The target is large ribosomal subunit protein uL29c from Liagoraceae.

Target sequence: MTKTLSKEEIRAMDEEKIDEQILAIKKILFEFRMKQATKQSFKPHILKIYKRQLAQIMTIQHEKFQ

Starting antibody Fv, numbered sequentially along each chain: VH: EVQLVESGGGLVQPGGSLRLSCAASGFDIYAYSIHWVRQAPGKGLEWVASIRTIIDKTSYADSVKGRFTISADTSKNTAYLQMNSLRAEDTAVYYCAREGGPLGLRVIPLGYFDYWGQGTLVTVSS VL: DIQMTQSPSSLSASVGDRVTITCRASQSNPYTLAWYQQKPGKAPKLLIYSATTLQSGVPSRFSGSRSGTDFTLTISSLQPEDFATYYCQQEYGSKFTFGQGTKVEIK

Structure prediction before any mutation:
């Protein structure tokens, strides 16, 4: 079953862990853009999931650590 | 099918070095965090090190920091543990383990080990 | 540093008994709290992750629960194959800590 991180799970992470997740998702999104630019496979609903997750994580980061 | 196979264990004198390998199949180690966990004979489990290749992040237990180095070669789908300045207390079975994550978000590890190798024995003795 | 205190260190029980093993964390992210079973000569096997979620393929007699900083593994009806050592584990600050283990012996 596909799962994303819940807000509660993100809030339980320390600052270092949140930074790591942000960096990892940004790298995935960059690799996806490279595939799109070279006309490789495209999975738009997975991209949307990563973008949504990144926004949620960054919002919680700002709320917790400013 | 997910598999992790450790190798490189053996007998070594104190102060010596060994390099352990963890060959992965059934998944891409780039997408996961790979860990080493050890168990001294008759003792409990002790986490040793981790690598998260996508972000170039390594972490070490205090007991091995400065002496052990974890690395990965994604082209061979293999992680390594370079062990230097070995001590008698490093004697253990060394397990390779994969940190689990959400299905479909292949790079978000969630702090638990869903697959383990069979272990490789390292004995540090005169 | 996060400390894990697991109790008891060992117990003996009969087939069919309800067995409870407890883990206390000084600080924890409950979403990284996991339970493992290890049989002699074998690698650990994941039973429970995120404190309460049963891993696929694990019998339903195993369950995990949380009350504050106390985490519990329960075996509702002990079977002969449940003779093993059980470990709790958590992650915080990119460090991983295991409990000391609980050896379960079948009477």
């Amino acid at each position: 079953m596909t799962k994303t991180l819940s807000k509660e799970e993100i809030r339980a992470m320390d600052e270092e862990k949140i930074d790591e997740q942000i960096l990892a998702i940004k790298k995935i999104l960059f690799e996806f853009r490279m595939k799109q630019a070279t006309k490789q496979s495209f999975k738009p609903h997975i991209l949307k999931i990563y973008k949504r997750q990144l926004a949620q994580i960054m919002t919680i980061q700002h709320e917790k650590f400013q | 099918e997910v598999q992790l196979v450790e190798s490189g264990g053996g007998l070594v004198q104190p102060g010596g070095s060994l390099r352990l390998s963890c060959a992965a199949s059934g998944f891409d180690i780039y997408a996961y965090s790979i860990h080493w966990v050890r168990q001294a004979p008759g003792k409990g489990l002790e986490w040793v090190a981790s690598i998260r290749t996508i972000i170039d992040k390594t972490s070490y237990a205090d007991s091995v920091k400065g002496r052990f180095t974890i690395s990965a070669d994604t082209s061979k789908n293999t992680a390594y543990l370079q062990m230097n300045s070995l001590r008698a207390e490093d004697t253990a079975v060394y397990y390779c383990a994969r940190e689990g994550g959400p299905l479909g978000l292949r790079v978000i590890p969630l702090g638990y080990f869903d697959y383990w190798g069979q272990g490789t024995l390292v004995t540090v003795s005169s | 540093d996060i400390q894990m205190t697991q109790s008891p260190s060992s117990l003996s029980a009969s087939v069919g008994d309800r067995v409870t093993i407890t883990c206390r964390a000084s600080q924890s992210n409950p979403y990284t709290l996991a339970w493992y079973q290890q049989k002699p000569g074998k690698a650990p096997k994941l039973l429970i992750y995120s404190a309460t979620t049963l891993q696929s393929g694990v019998p339903s007699r195993f369950s995990g629960s949380r009350s504050g900083t106390d985490f519990t593994l329960t075996i509702s009806s002990l079977q002969p194959e449940d003779f093993a050592t059980y470990y709790c584990q958590q992650e915080y600050g990119s460090k991983f800590t295991f409990g000391q283990g609980t050896k379960v012996e079948i009477k």

All structures and binding outcomes described here are computational predictions, not measurements.

## Variant 1: heavy-chain I55Y/G104L

In the starting design, which is the first reference, heavy-chain I55 in CDR-H2 lies against target E20, L23 and A24, while G104 in CDR-H3 grazes target T2. Replacing both is predicted to diminish binding sharply. The model cannot place the variant reliably. Both side chains grow, so crowding is a plausible cause.

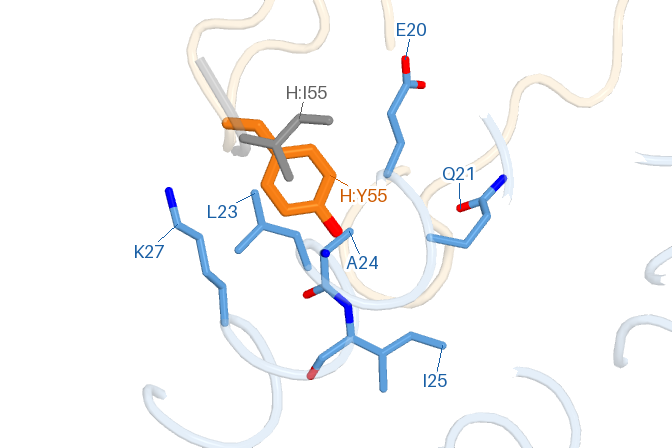
Heavy-chain I55Y laid onto the reference pose near target E20, L23 and A24, with old side chains gray, new ones orange and target residues blue. Only one of the repeated predictions is pictured each time, with dashes for its possible hydrogen bonds; the text follows the consensus of the predictions, so the two can differ.

## Variant 2: heavy-chain Y30L/R52A, light-chain Y92H

Heavy-chain Y30 rests against target E31 and hydrogen-bonds to it, and heavy-chain R52 hydrogen-bonds to target Q21. Light-chain Y92 has no lasting contact. Computed binding goes down steeply, and no dependable complex emerges. Neither leucine nor alanine can form side-chain hydrogen bonds, so losing two polar links together may be responsible.

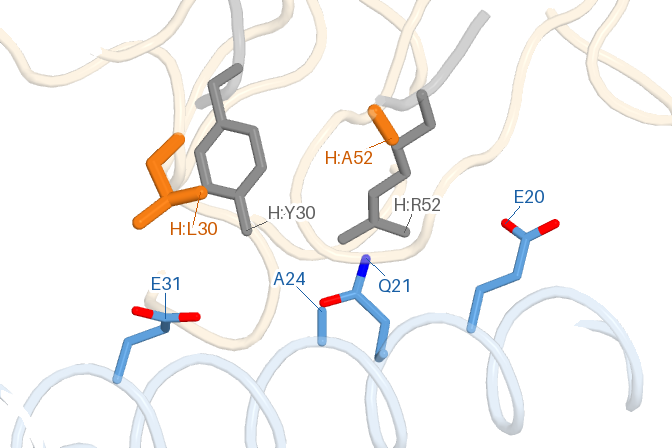
Heavy-chain Y30L/R52A with target E20, Q21, A24 and E31.

## Variant 3: heavy-chain Y30W/P102G/G104S

These replacements affect heavy-chain Y30, the partner of target E31, along with P102, which leans on target K3, and G104, at the edge of target T2. Predicted binding is essentially unchanged, and the reference stays.

Heavy-chain W30 covers target I28 and E31 without the hydrogen bond, G102 only brushes target K3, and S104 meets target T2 and I46. Heavy-chain V107 reaches target Y50, but R106 loses its salt bridge to target E31 and its backbone hydrogen bond to Y50. The added packing may offset the lost polar bonds.

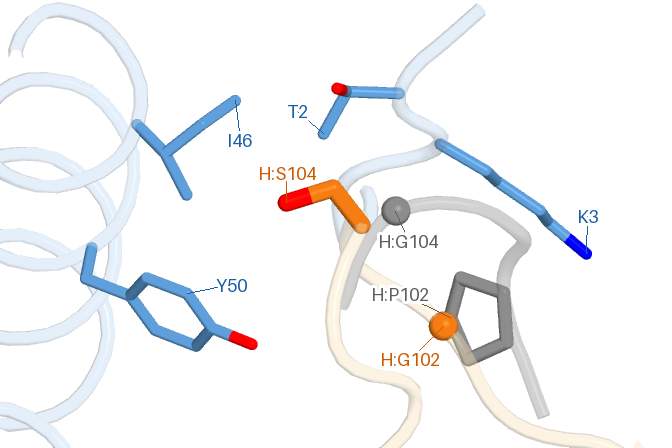
Heavy-chain P102G/G104S with target T2, K3, I46 and Y50.

## Variant 4: heavy-chain L105K, light-chain N29R/Y31V

Heavy-chain L105 skims target Y50. In CDR-L1, light-chain N29 touches target A12 and hydrogen-bonds to its backbone, and Y31 spans target E8, E9 and A12. By the model, this variant is less likely to bind.

Heavy-chain K105 contacts target T2, but neither new light-chain residue holds a contact. Heavy-chain L103 also loses its backbone bond to target K3, and I108 leaves target I25. Loosening both loops at once probably contributes.

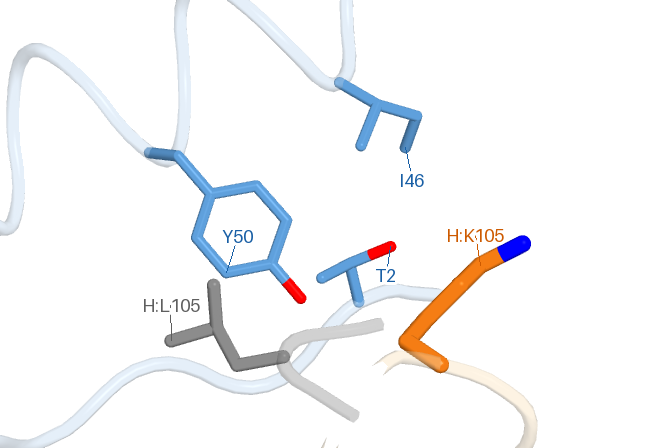
Heavy-chain L105K near target T2, I46 and Y50, with the reference binder laid onto the variant's pose.

## Variant 5: heavy-chain Y30P/I54R/P102R

Heavy-chain I54 sits against target K27 and I28, with a backbone hydrogen bond to K27. Heavy-chain Y30 and P102 contact target E31 and K3, respectively. The result is a large drop in computed binding, with no credible placement. Each arginine brings positive charge toward a target lysine, and proline may distort CDR-H1; any of these could account for the drop.

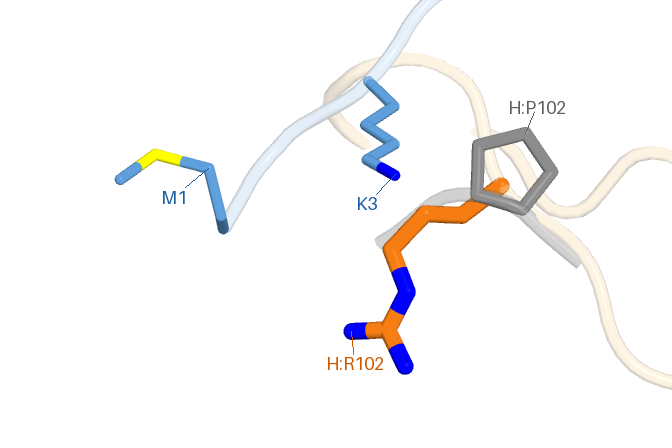
Heavy-chain P102R laid onto the reference pose beside target M1 and K3.

## Variant 6: heavy-chain P102Y/L105E

Heavy-chain P102 contacts only target K3, and L105 makes glancing contact with target Y50. The pair of replacements is predicted to boost binding, and this variant becomes the reference.

Heavy-chain Y102 extends along target K3, T4, L5 and E9 and hydrogen-bonds to E9. Heavy-chain E105 has no persistent partner in this model, while L103 gains a backbone hydrogen bond to target Y50. Tyrosine's broad ring and polar tip seem suited to the target's N-terminal segment, although neither replacement is tested alone.

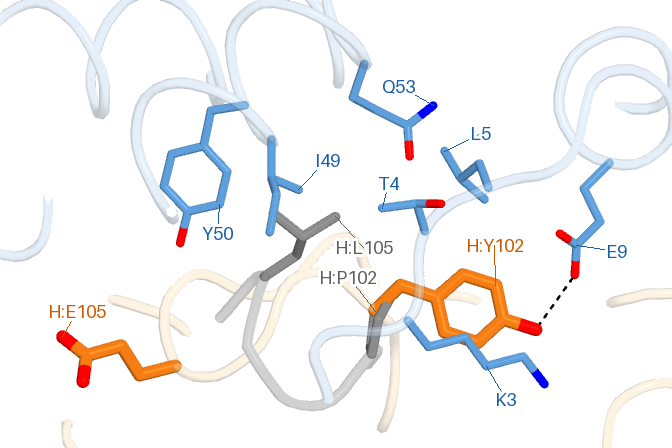
Heavy-chain P102Y/L105E with target K3, T4, L5, E9 and Y50.

## Variant 7: heavy-chain I108L, light-chain E91K

In the new reference, heavy-chain I108 nestles among target L5, Q21 and I25, and light-chain E91 forms a salt bridge with target K17. The variant is far less likely to bind, by the model.

Heavy-chain L108 keeps target L5 and Q21 but not I25, and light-chain K91 puts a positive charge beside target K17. Heavy-chain P109 gains a backbone bond to that lysine, while light-chain N29 loses its packing with target A12. Turning attraction into repulsion is the likelier cause than the conservative leucine replacement.

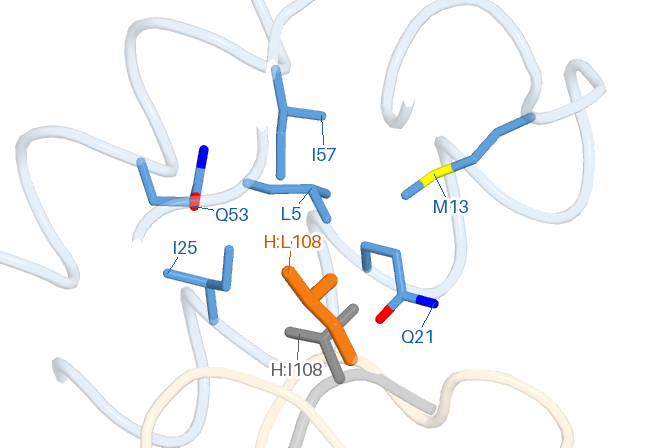
Heavy-chain I108L with target L5, Q21 and I25.

## Variant 8: heavy-chain R52Y/I55V

Heavy-chain R52 hydrogen-bonds to target Q21, and I55 covers target E20, L23 and A24. With both replaced, computed binding goes down.

Heavy-chain Y52 lies against target E20, while V55 retains only target L23 and A24. Heavy-chain E99 gains a salt bridge to target K17, and the P109 backbone bonds to target K17 and Q21, but heavy-chain Y30 no longer packs against target E31. The shorter valine may cover the helix less well, though the mixed contact changes do not settle the cause.

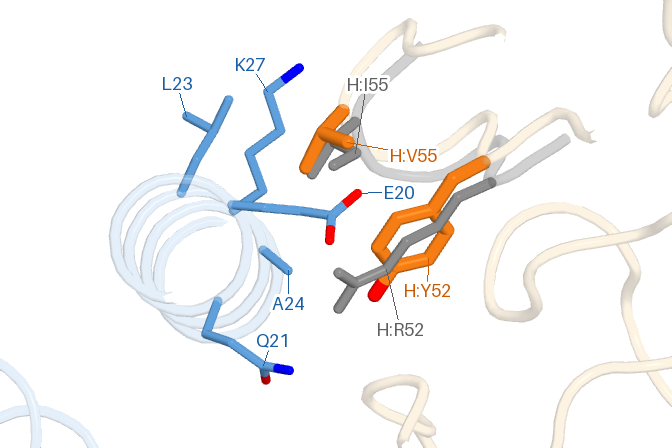
Heavy-chain R52Y/I55V with target E20, Q21, L23 and A24.

## Variant 9: heavy-chain R52Y/I54L/I108L

Heavy-chain R52 bonds to target Q21, I54 contacts target K27 and I28, and I108 touches target L5, Q21 and I25. Computed binding goes up, and all three replacements are carried into the next reference.

Heavy-chain Y52 contacts target E20 and A24. L54 adds target A24 while preserving the earlier contacts, including the backbone bond to K27, and L108 meets target Q21, A24 and I25. All three thus converge on target A24, whose small side chain plausibly leaves room for close hydrophobic packing.

Heavy-chain Y30 gains a hydrogen bond to target K27, and E99 pairs with target K17, although it also nears the like-charged E20. Heavy-chain D56 and K57 give up salt bridges to target K27 and E16, respectively. In hindsight, I55V and light-chain E91K look more suspect in variants 8 and 7, though L54 could also change how its neighbors fit.

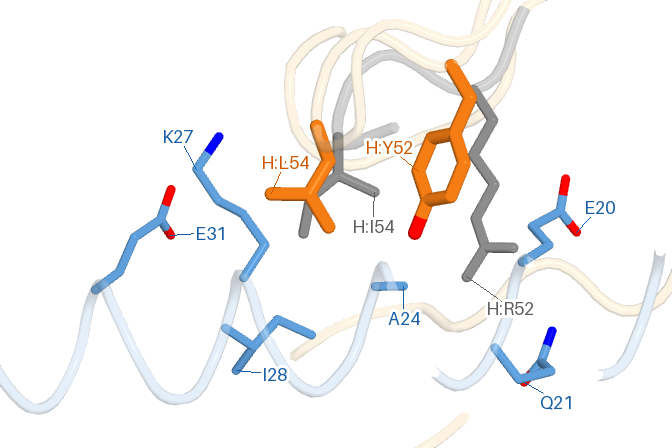
Heavy-chain R52Y/I54L with target E20, A24, K27 and I28.

## Variant 10: light-chain Y31V/Y92N

Light-chain Y31 now hydrogen-bonds to target E8 and lies across E8, E9 and A12, while light-chain Y92 rests on target D14. The model finds the variant about as likely to bind as the reference, which is retained. Light-chain V31 touches target M13 instead, and N92 has only marginal contact with target D14. These tyrosines appear dispensable here, suggesting that Y31V alone does not explain variant 4.

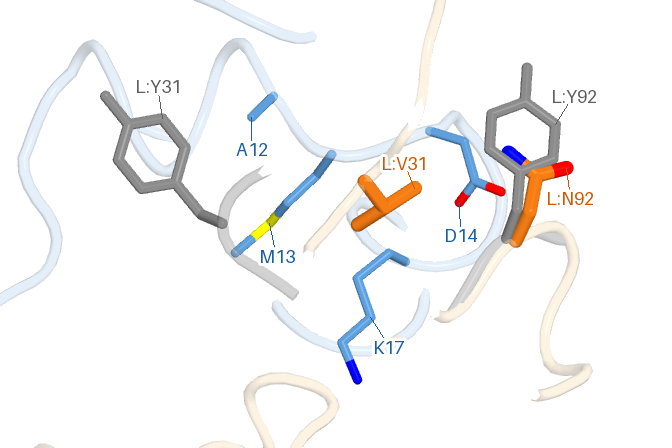
Light-chain Y31V/Y92N near target A12, M13 and D14, with the reference binder laid onto the variant's pose.

## Variant 11: heavy-chain I55Q/Y102D/G104V

Heavy-chain I55 covers target E20, L23 and A24. Y102 contacts target K3 and hydrogen-bonds to E9, and G104 lightly touches target T2, K3 and Y50. These replacements are predicted to diminish binding greatly, leaving the binder's position uncertain. Glutamine makes a hydrophobic contact polar, aspartate may repel target E9, and valine may constrain the loop, but their effects cannot be separated.

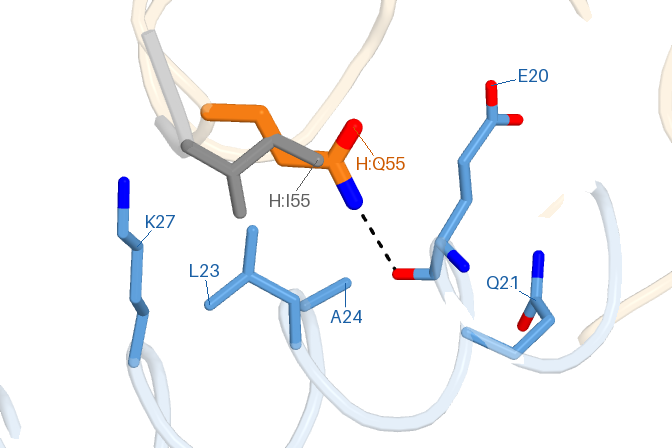
Heavy-chain I55Q with target E20, L23, A24 and K27.

## Variant 12: heavy-chain G104Q/E105I, light-chain S94Y

Heavy-chain G104 skirts target T2, K3 and Y50. In this reference, heavy-chain E105 forms a salt bridge with target K43 and a backbone bond to Y50, and light-chain S94 hydrogen-bonds to target E16. Computed binding goes down by a wide margin.

The binder shifts. Heavy-chain Q104 finds no stable partner, I105 touches target I46, and light-chain Y94 spreads over target E16, K17 and E20. Heavy-chain D56 and K57 regain salt bridges, but Y52 leaves target E20 and A24. Added bulk and the lost pairing with target K43 may together displace the binder.

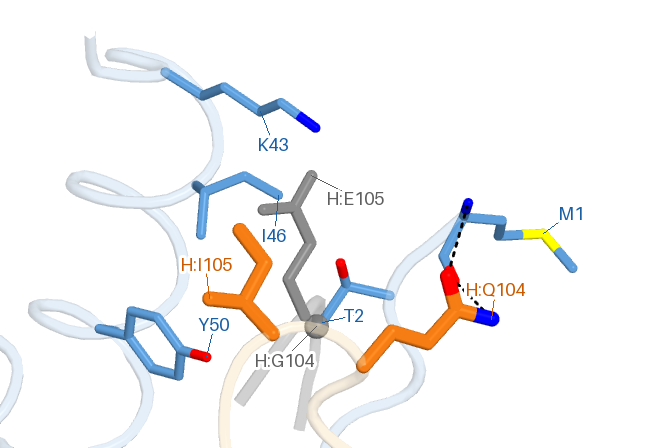
Heavy-chain G104Q/E105I with target T2, K43, I46 and Y50.

## Variant 13: heavy-chain E99I/L110Y

Heavy-chain E99 pairs with target K17 while lying near E20, and L110 contacts target L5. The model rates the variant as less likely to bind.

Heavy-chain I99 makes no consistent contact, and Y110 meets target E9 and M13 instead of L5. Heavy-chain L103 loses target T4 and I25, although K57 recovers its salt bridge to target E16. Any relief from repulsion by target E20 apparently fails to cover the lost pairing with K17 and the disturbed packing.

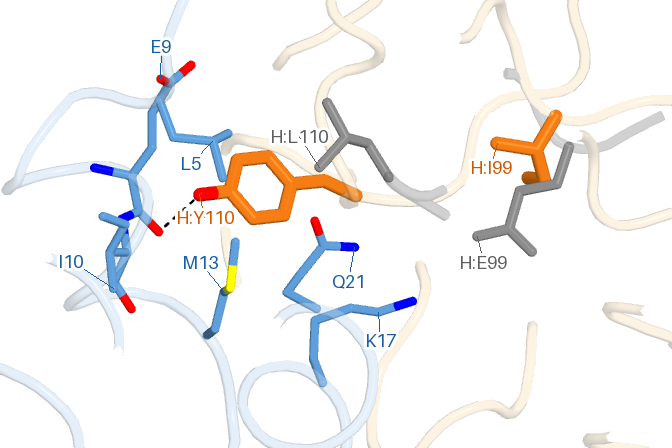
Heavy-chain E99I/L110Y with target L5, E9, M13 and K17.

## Variant 14: heavy-chain L54P/L108F

Heavy-chain L54 contacts target A24, K27 and I28 and bonds to K27 through its backbone, while L108 fits against target Q21, A24 and I25. Predicted binding falls steeply, and the model settles on no trustworthy arrangement. Proline may reshape the CDR-H2 backbone, and phenylalanine may be too large for the space beside target A24.

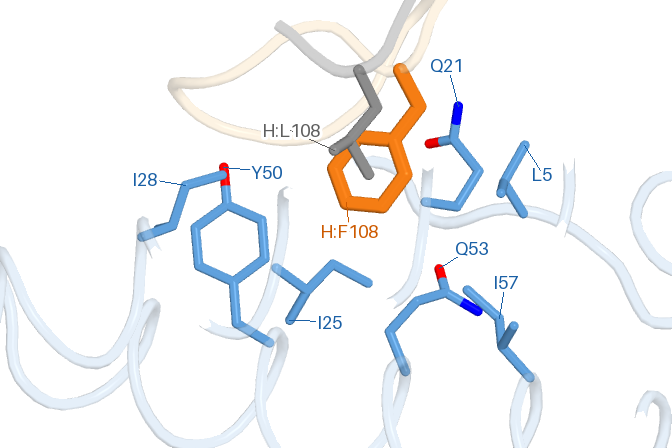
Heavy-chain L108F with target L5, Q21, I25 and I28.

## Variant 15: heavy-chain L54N, light-chain Y31F/E91Q

Heavy-chain L54 packs against target A24, K27 and I28. Light-chain Y31 hydrogen-bonds to target E8, and E91 forms a salt bridge with target K17 near E20. Together, the replacements are predicted to diminish binding severely.

Heavy-chain N54 keeps only the backbone bond to target K27. Light-chain F31 touches target E9, A12 and M13, and Q91 holds target K17 by a hydrogen bond instead of a salt bridge. Since variant 10 tolerates losing the bond to target E8, the lost leucine packing and neutralized charge are the likelier causes.

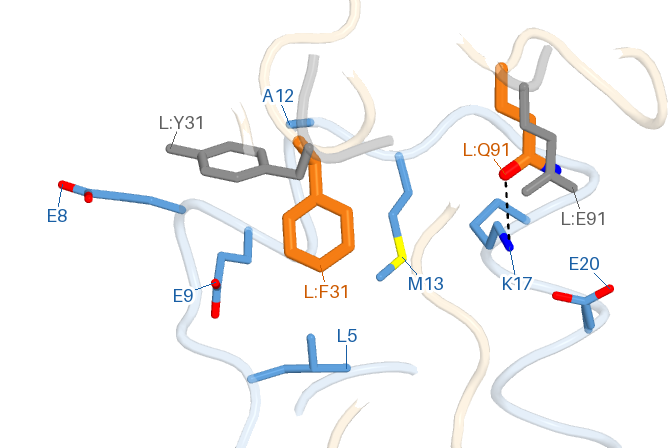
Light-chain Y31F/E91Q with target E8, E9, A12, M13 and K17.

## Variant 16: heavy-chain Y52H/I55R

Heavy-chain Y52 and I55 both contact target E20 and A24, and I55 also reaches L23. By the model, binding becomes much less likely.

The binder moves, and neither new residue maintains a contact. Heavy-chain Y30 loses target K27 and E31, while Y102 relocates to target Q21 and Q53. More polar side chains probably suit the patch at target L23 and A24 poorly, even with the acidic E20 nearby.

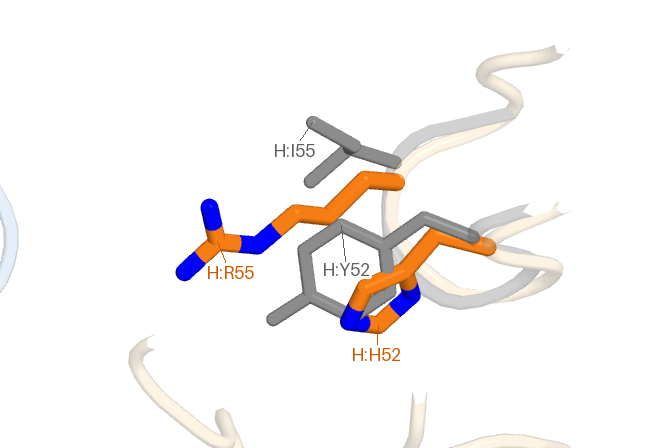
Heavy-chain Y52H/I55R, with the reference binder laid onto the variant's pose.

## Final design

The best design is variant 9, which carries heavy-chain R52Y/I54L/P102Y/L105E/I108L and the original light chain. Its interface is modelled with confidence, and it is predicted to bind far better than the starting design.

Final sequence: VH: EVQLVESGGGLVQPGGSLRLSCAASGFDIYAYSIHWVRQAPGKGLEWVASIYTLIDKTSYADSVKGRFTISADTSKNTAYLQMNSLRAEDTAVYYCAREGGYLGERVLPLGYFDYWGQGTLVTVSS VL: DIQMTQSPSSLSASVGDRVTITCRASQSNPYTLAWYQQKPGKAPKLLIYSATTLQSGVPSRFSGSRSGTDFTLTISSLQPEDFATYYCQQEYGSKFTFGQGTKVEIK

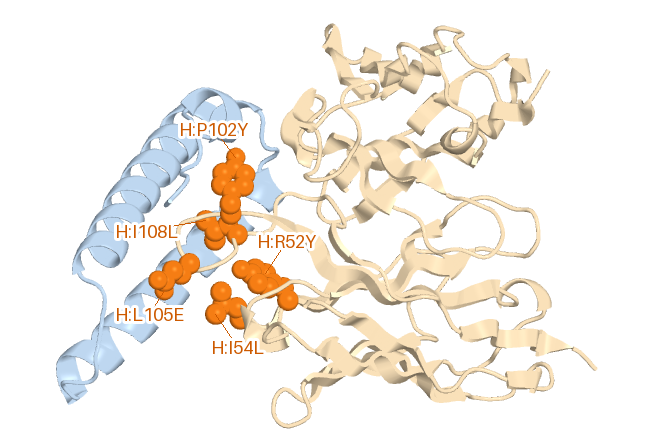
The final complex, with the target pale blue, the binder pale orange and side chains that differ from the start as orange spheres.

## What the predictions favor

The predictions favor hydrophobic coverage of the target helix from E20 to I28, centered on A24: tyrosine at heavy-chain 52, leucine at 54 and 108, and isoleucine at 55. In CDR-H3, they favor tyrosine at 102 for target K3 and E9, with L103 and L110 retained against target Y50 and L5.

Around this core, the favored design matches charges. Heavy-chain E99 and light-chain E91 face target K17, while heavy-chain K57, E105 and R106 pair with target E20, K43 and E31, respectively. Heavy-chain Y30 hydrogen-bonds to target K27 and E31. Light-chain 31 and 92 appear more tolerant.

Because every variant combines replacements, the warnings for single positions remain inferences. The predictions argue against polar residues or proline at heavy-chain 54, the tested alternatives to isoleucine at 55, side chains larger than serine at 104, phenylalanine at 108, and removing or reversing the negative charges facing target K17.